# Mutating a nanobody against ResA

The target is the thiol-disulfide oxidoreductase ResA from Planctomycetes bacterium Poly30, possibly a single domain of it: MLPAAGRTVLVDTRGKSHDINATLASGKQVAFVFWQPWCTSCKAEAPVASQAATRFSSELEVIGVVSGPEGSVDEDAMKEALFSWGMTYPSIRDTSMELTNGLGIEGAPTIVIVNPDGSIAYNAHVAPEEWGHRTTQ

The starting nanobody, numbered sequentially like the target, is: DVQLQASGGGSVQAGGSLRLSCVASQNSLIIEAMGWYRQVPGSQRERVALIFDDKILYAGSVEGRFTISRDNAKNSIYLQMNNLKPEDSAVYYCRAYTFNSYWGQGTQVTVSS

Backbone model:
């Protein structure tokens, strides 16, 4: 089940708010894509997640998550990745680690897909074979 | 658990050079990035250089004077510091990134005018 830290309004790196409860209540899934700017595998997965965010926008919302306390992620490296990886979805900094720890994330990349009822539909280190409301991996 | 051992600090006259070394030891973690940070008393640690993938980042104040390099076979990074200035005096820390980050104990660099 999605922890309380994910059942809230999340603010992305551009200052825009994302109400996760409202998204789930609308019948959409939410995909959390955990990444770090130095993660080569994360960079390789970003186009796949971006395509899914665009293609399935009516049934899925994709949110990147960069874990780590304030100062643990080099801001220039992060800005460069946000600029150059072509991610079409917003990212948040999980500086409290509450979302990361609540989902038990110990590595990147990790993709977690949450059903509208808050249950976990998918949790793995690679993109699912099927995105949207059919992801049950 | 990543343990980092930094060395190579010391005292030098302005215009001189020093080379810092940092060796990482770990059992099974893959280190994605490594870097050098420095701290003067009363300030936060600031990034001097960071190396990951095919990228290198420098602080603007050291670009052109400092060179970071990495030896993956030895899990080591180095910082060649040329044309040192008194404002480069600080404790220098190496840092390694897995999903988490880890700090070394730091090594003092003192540049006299």
């Amino acid at each position: 089940m999605l922890p309380a830290a994910g059942r809230t309004v999340l603010v992305d790196t551009r200052g825009k708010s994302h109400d996760i409860n409202a998204t789930l209540a609308s019948g959409k899934q939410v995909a959390f894509v955990f990444w770090q700017p130095w993660c080569t595998s994360c960079k390789a997965e970003a186009p796949v997640a971006s395509q899914a965010a665009t293609r399935f926008s009516s049934e899925l919302e994709v949110i990147g998550v960069v874990s780590g306390p304030e100062g643990s992620v080099d801001e220039d490296a992060m800005k460069e990745a946000l600029f150059s990886w072509g991610m079409t979805y917003p990212s948040i900094r999980d500086t409290s680690m509450e979302l990361t720890n609540g989902l038990g994330i110990e590595g990147a990349p990790t993709i977690v897909i949450v059903n509208p009822d808050g249950s976990i539909a998918y949790n793995a280190h690679v993109a699912p074979e099927e995105w949207g409301h059919r992801t049950t991996q | 658990d990543v343990q980092l051992q930094a060395s190579g600090g010391g005292s030098v006259q302005a215009g001189g050079s020093l080379r810092l070394s940092c060796v990482a030891s770990q059992n099974s973690l893959i280190i994605e990035a490594m870097g050098w940070y420095r701290q003067v008393p009363g300030s936060q640690r600031e990034r001097v250089a960071l190396i990951f993938d095919d990228k290198i980042l420098y602080a603007g104040s050291v670009e052109g004077r400092f060179t970071i390099s990495r030896d993956n076979a030895k899990n080591s990074i180095y910082l060649q510091m040329n044309n040192l200035k008194p404002e480069d005096s600080a404790v220098y820390y190496c840092r390694a990134y897995t999903f988490n980050s880890y700090w070394g104990q730091g090594t003092q660099v003192t540049v006299s005018s």

All structures and binding effects described here are predicted by computation rather than measured.

## T98E

The CDR3 mutation T98E ranks far below the starting design. Binder T98 only grazes target Q36 and W38. E98 gains a backbone hydrogen bond to W38, but its neighbor F99 loses one to Q36, suggesting that glutamate unsettles the loop. The starting design remains the parent.

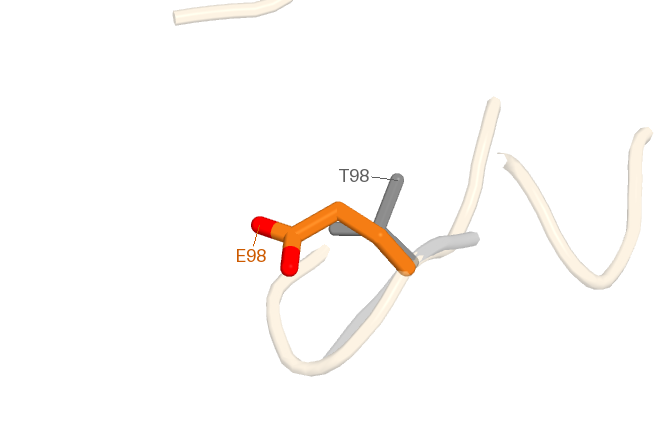
T98E, with the old side chain gray and the new one orange; target residues, blue in close-ups, are too distant to appear here. Each close-up shows one of several predicted models, with close polar atoms joined by dashes; the description keeps to bonds found in a majority of the models.

## L50F/F52Y/L57I/T98R

L50F/F52Y/L57I/T98R is far inferior by the score, and no reliable binding geometry emerges. In the parent's CDR2, L50 lies against target D74, F52 against W38 and A77, and L57 against D76 and A77. Reshaping all three while adding a long cation to CDR3 may spoil the fit, but no single mutation can be blamed.

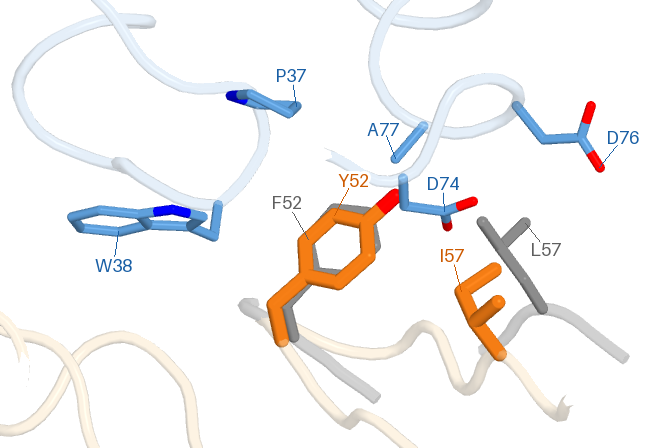
F52Y and L57I with target P37, W38, D74, D76 and A77.

## E32L/L50A/F52Y/F99L

Predicted affinity decreases sharply with E32L/L50A/F52Y/F99L, which also lacks a dependable pose. Binder E32 normally rests against target W38, while F99 fills a site formed by target Q36, S67, T100 and I105 through A108. Smaller side chains at binder positions 50 and 99 could leave gaps, although their effects are entangled with the other mutations.

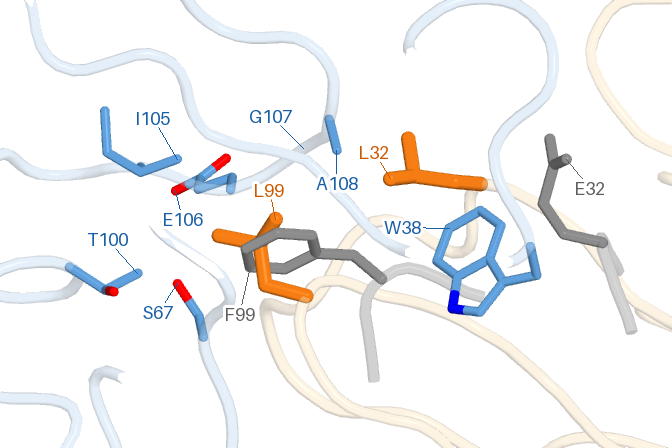
F99L and E32L with target W38, S67, T100 and I105 through A108.

## F52Y

On its own, F52Y is predicted to stabilize the complex. The tyrosine keeps phenylalanine's contacts with target W38 and A77 and also reaches P37. Binder K55 now nestles against target E80 in addition to forming a salt bridge with it. Adding a hydroxyl while preserving the ring seems to extend an existing fit.

This variant becomes the parent. It also shows that a favorable mutation can be hidden within an unfavorable combination, as F52Y is in the two preceding variants.

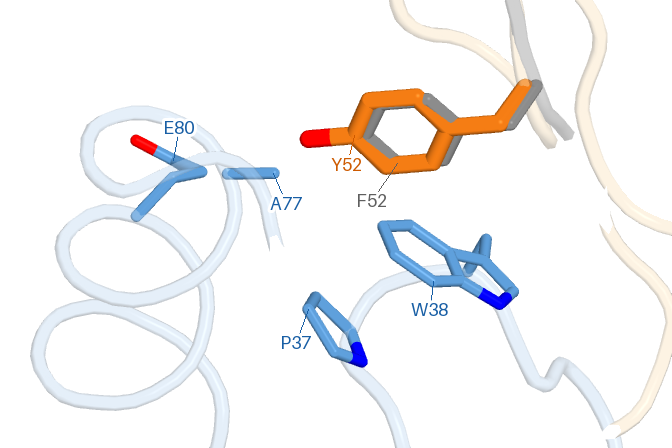
F52Y with target P37, W38, A77 and E80.

## Y97Q

Y97Q leaves the ranking essentially unchanged. Glutamine lies against target W38 as tyrosine does, so this CDR3 position apparently needs no ring. Nearby, binder R95 moves its hydrogen bond from the backbone of target G71 to that of S72, and binder T98 gains a backbone hydrogen bond to W38. With no clear net benefit, the mutation is not carried forward.

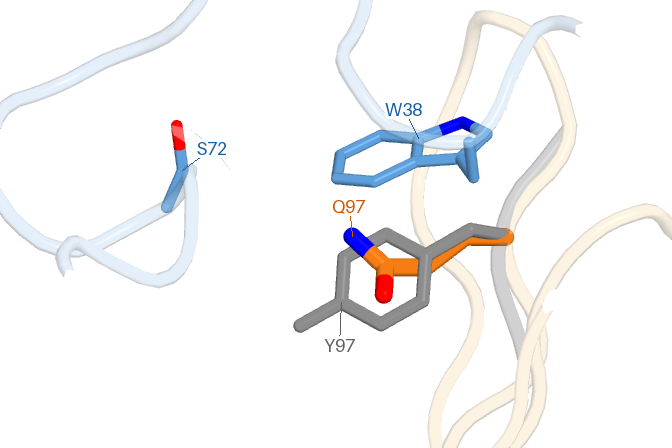
Y97Q with target W38 and S72.

## D54T/K55H/Y97Q/T98N

D54T/K55H/Y97Q/T98N is superior to the parent by the score. In CDR3, Q97 stays against target W38 and hydrogen-bonds to the S72 backbone, which suits an amide side chain. N98 makes a backbone hydrogen bond to W38, and in CDR1, E32 extends its contact to target C39.

There are losses too. T54 gives up aspartate's marginal contact with target K43, and H55 touches target E80 without lysine's salt bridge. Binder R95 loses its hydrogen bond to G71, and F99 no longer presses against Q36, though their backbone hydrogen bond persists.

Because Y97Q alone is neutral, the gain probably involves the other mutations or their combination with it. All four join F52Y in the new parent.

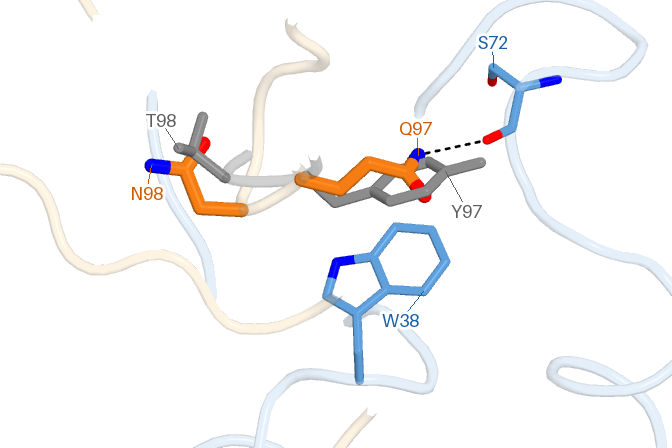
Y97Q and T98N with target W38 and S72.

## Y52V

Y52V is predicted to destabilize the complex severely, leaving its arrangement uncertain. The parent's tyrosine spans target P37, W38 and A77. Valine is hydrophobic but short and branched, and probably cannot cover the surface that either aromatic residue reaches. Y52 stays.

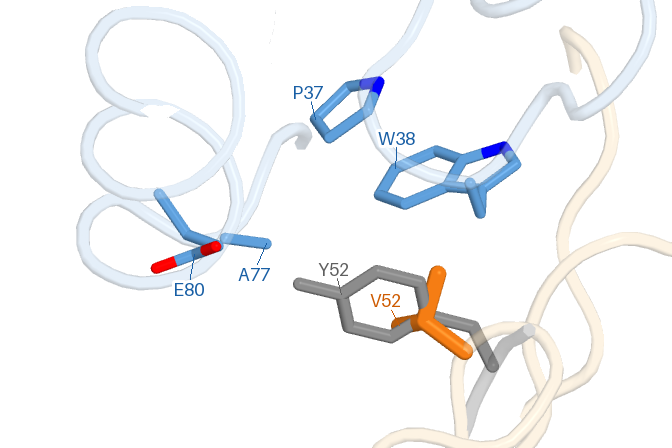
Y52V, superimposed on the parent's pose, with target P37, W38, A77 and E80.

## L50Y/Y52F/D53Y/F99M

The variant L50Y/Y52F/D53Y/F99M ranks much lower and has no trustworthy pose. In the parent, binder D53 touches target T40 and forms a salt bridge with K43, which tyrosine cannot reproduce. The variant also reverses the favorable mutation at 52, enlarges the residue facing target D74 and replaces the F99 ring with a flexible chain. Any of these could contribute.

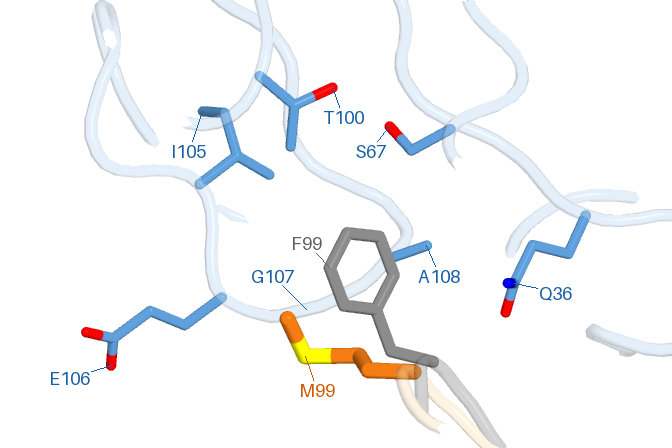
F99M, superimposed on the parent's pose, with target Q36, S67, T100 and I105 through A108.

## S28G/L29T/H55K/Q97E

With S28G/L29T/H55K/Q97E, predicted affinity decreases greatly, and the nanobody cannot be placed with confidence. CDR1 residues S28 and L29 have no persistent target contact, though they may support the loop's shape. H55K restores a lysine that earlier parents accommodate. Q97E is a plausible culprit, since glutamate cannot donate a hydrogen bond to the target S72 backbone as glutamine can, but it is not tested alone.

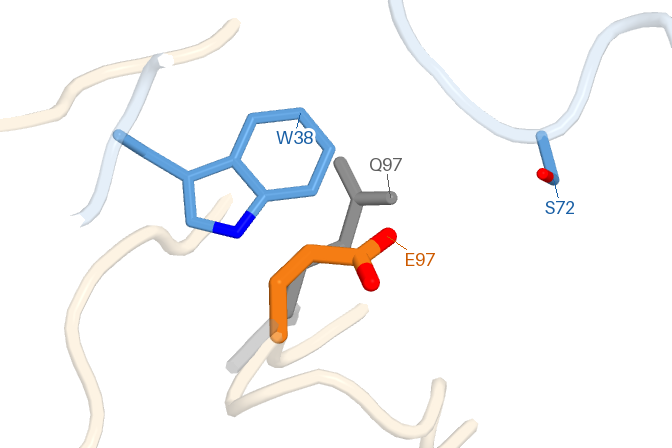
Q97E with target W38 and S72.

## A33S/L50F/Y52R/F99S

A33S/L50F/Y52R/F99S is far inferior by the score, with no well-defined complex. Binder A33 and Y52 both adjoin target W38, and both become more polar. Serine at 99 leaves little to fill the phenylalanine's site, while position 50 grows bulkier beside target D74. Losing both aromatic rings is a likely, though unproven, cause.

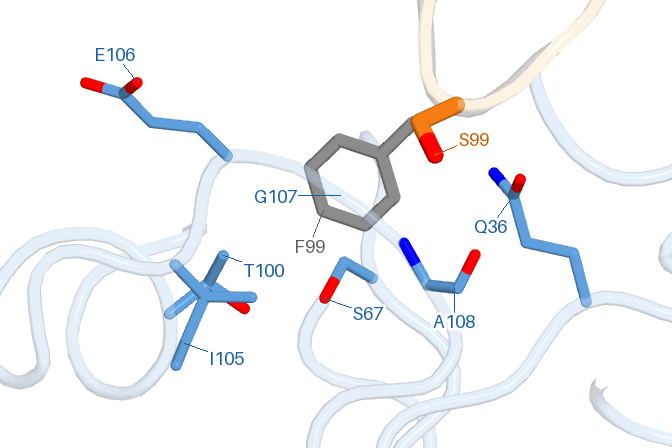
F99S, superimposed on the parent's pose, with target Q36, S67, T100 and I105 through A108.

## L50S/D53P/H55N/N98D

A large destabilization is predicted for L50S/D53P/H55N/N98D, whose binding geometry is unresolved. Proline removes the charge that pairs with target K43 and constrains the CDR2 backbone. Serine and asparagine offer less surface to target D74 and E80, respectively. N98D puts an acid where T98E is also unfavorable, a suggestive parallel that does not isolate the cause.

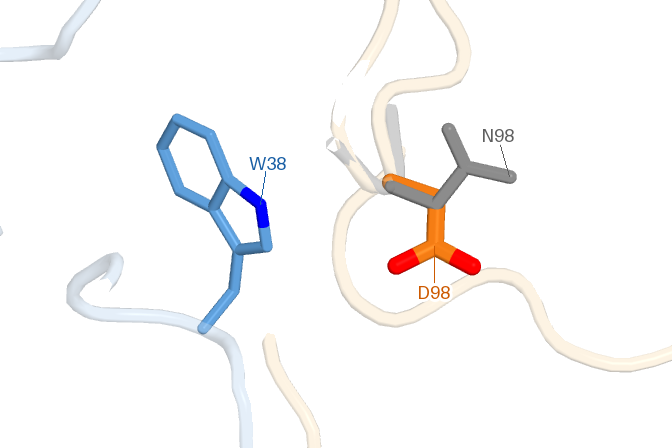
N98D, superimposed on the parent's pose, with target W38.

## F99I

The single mutation F99I ranks far lower than the parent. Isoleucine retains contact with target S67 and G107 but loses T100, I105, E106 and A108, along with the backbone hydrogen bond to Q36. Hydrophobicity alone appears insufficient here: a side chain that branches next to the backbone cannot mimic the reach of a flat ring. F99 is retained.

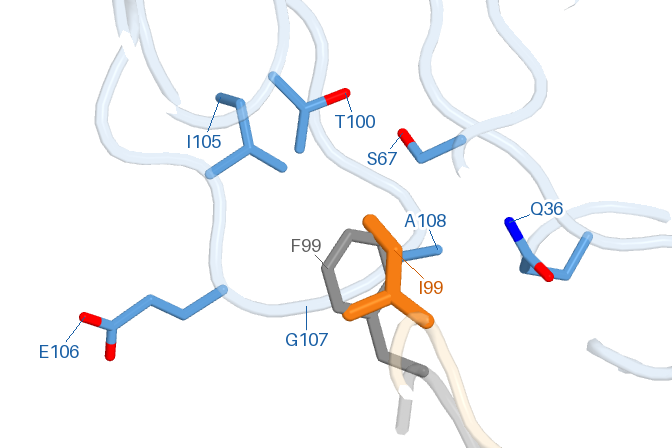
F99I with target Q36, S67, T100 and I105 through A108.

## Y52L/L57G/N98H/F99L

Predicted affinity decreases steeply for Y52L/L57G/N98H/F99L, and no convincing pose is found. Leucines replace the rings at 52 and 99, glycine removes the side chain lying against target D76 and A77, and histidine adds bulk where the binder backbone bonds to target W38. Weakening several parts of the interface together probably explains the result.

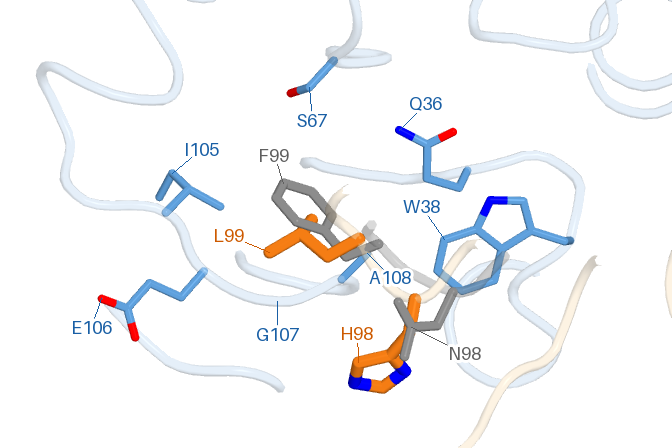
F99L and N98H with target Q36, W38, S67 and I105 through A108.

## E32V/A33M/R95Q/Q97F

E32V/A33M/R95Q/Q97F also ranks far lower, without a reliable model of the complex. Binder positions 32, 33 and 97 all border target W38, but making them more hydrophobic need not improve the fit. Methionine may crowd the space that alanine occupies, and phenylalanine cannot supply glutamine's side-chain hydrogen bonding. R95Q additionally removes a positive charge near target G71 and S72. These effects cannot be separated.

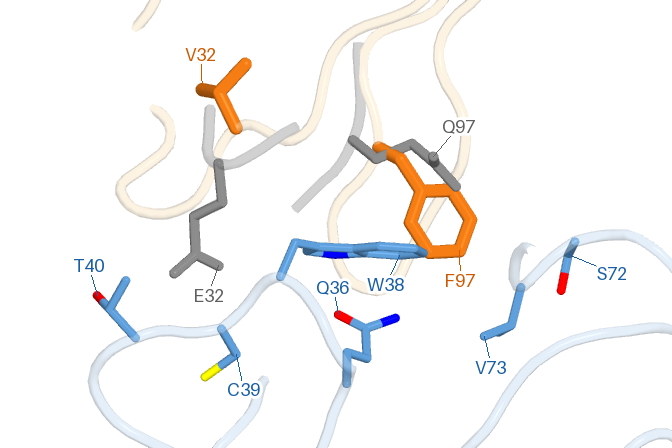
Q97F and E32V, superimposed on the parent's pose, with target Q36, W38, C39, T40, S72 and V73.

## L57V

L57V is predicted to destabilize the complex strongly, to the point that its pose is uncertain. Binder L57 rests against D76 and A77 in a target helix. Valine is only one carbon smaller, but it branches earlier and may fall short of that surface. Even a conservative substitution can be costly, and leucine is kept.

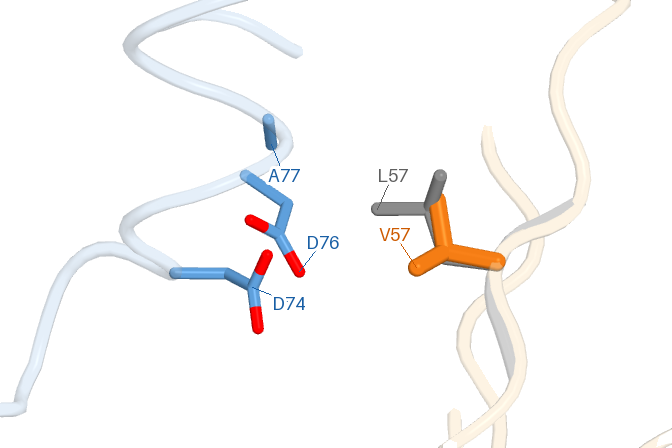
L57V, superimposed on the parent's pose, with target D74, D76 and A77.

## F99L

F99L alone is inferior by the score, though less drastically than F99I. Leucine touches target Q36, S67, I105, E106 and G107, but loses T100, A108 and the backbone hydrogen bond to Q36. The order of phenylalanine, then leucine, then isoleucine follows how much of the site each covers, suggesting that shape and reach govern this position. The parent is unchanged.

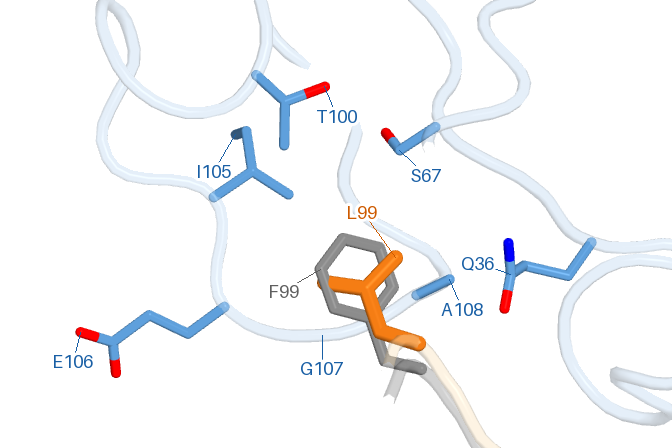
F99L with target Q36, S67, T100 and I105 through A108.

## R95E

R95E causes a large decrease in predicted affinity and yields no dependable pose. In the parent, binder R95 merely brushes target G71 and S72, so direct contacts do not explain the size of the effect. The reversed charge may repel acidic target residues such as D74, or arginine may help support CDR3. The mutation is not adopted.

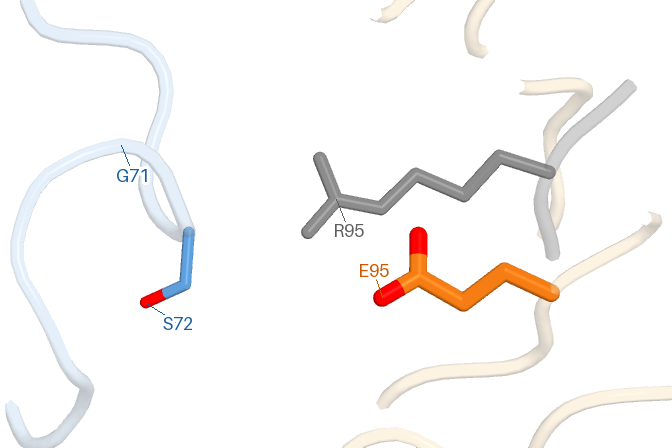
R95E with target G71 and S72.

## The final design and what ResA favors

The best design is F52Y/D54T/K55H/Y97Q/T98N, which ranks far higher than the start and has a confidently predicted interface.

Its sequence is: DVQLQASGGGSVQAGGSLRLSCVASQNSLIIEAMGWYRQVPGSQRERVALIYDTHILYAGSVEGRFTISRDNAKNSIYLQMNNLKPEDSAVYYCRAQNFNSYWGQGTQVTVSS

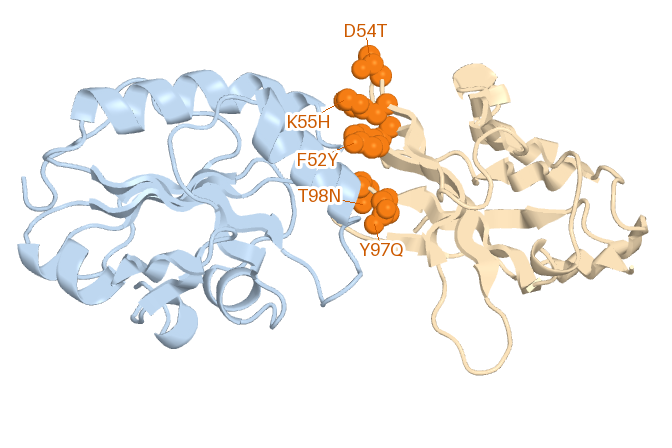
The final complex, with the target pale blue, the binder pale orange and the mutated side chains as orange spheres.

The predictions favor aromatic side chains at two binder positions. Phenylalanine at 99 fills the site lined by target S67, T100 and I105 through A108, while its backbone bonds to Q36. Tyrosine at 52 covers target P37, W38 and A77, ranking above phenylalanine and far above valine. Beside it, leucine at 57 is strongly preferred to valine against target D76 and A77.

Target W38 is the hub of the modelled interface, also met by binder E32, A33, Q97 and the backbone of N98. Position 97 accepts either tyrosine or glutamine, and the amides at 97 and 98 are favored as part of a set with T54 and H55.

The modelled charges are complementary: binder framework residue R47 pairs with target D74 and D76, and binder D53 with target K43. Binder L50 also rests against D74. These residues are reasonable to preserve, though none is tested alone. The salt bridge to target E80, by contrast, appears dispensable.

The predictions argue against aliphatic replacements for the rings at 52 and 99, shortening L57, and placing glutamate at 95 or 98. They favor keeping the large side chains that already fit, with compatible polar groups around them.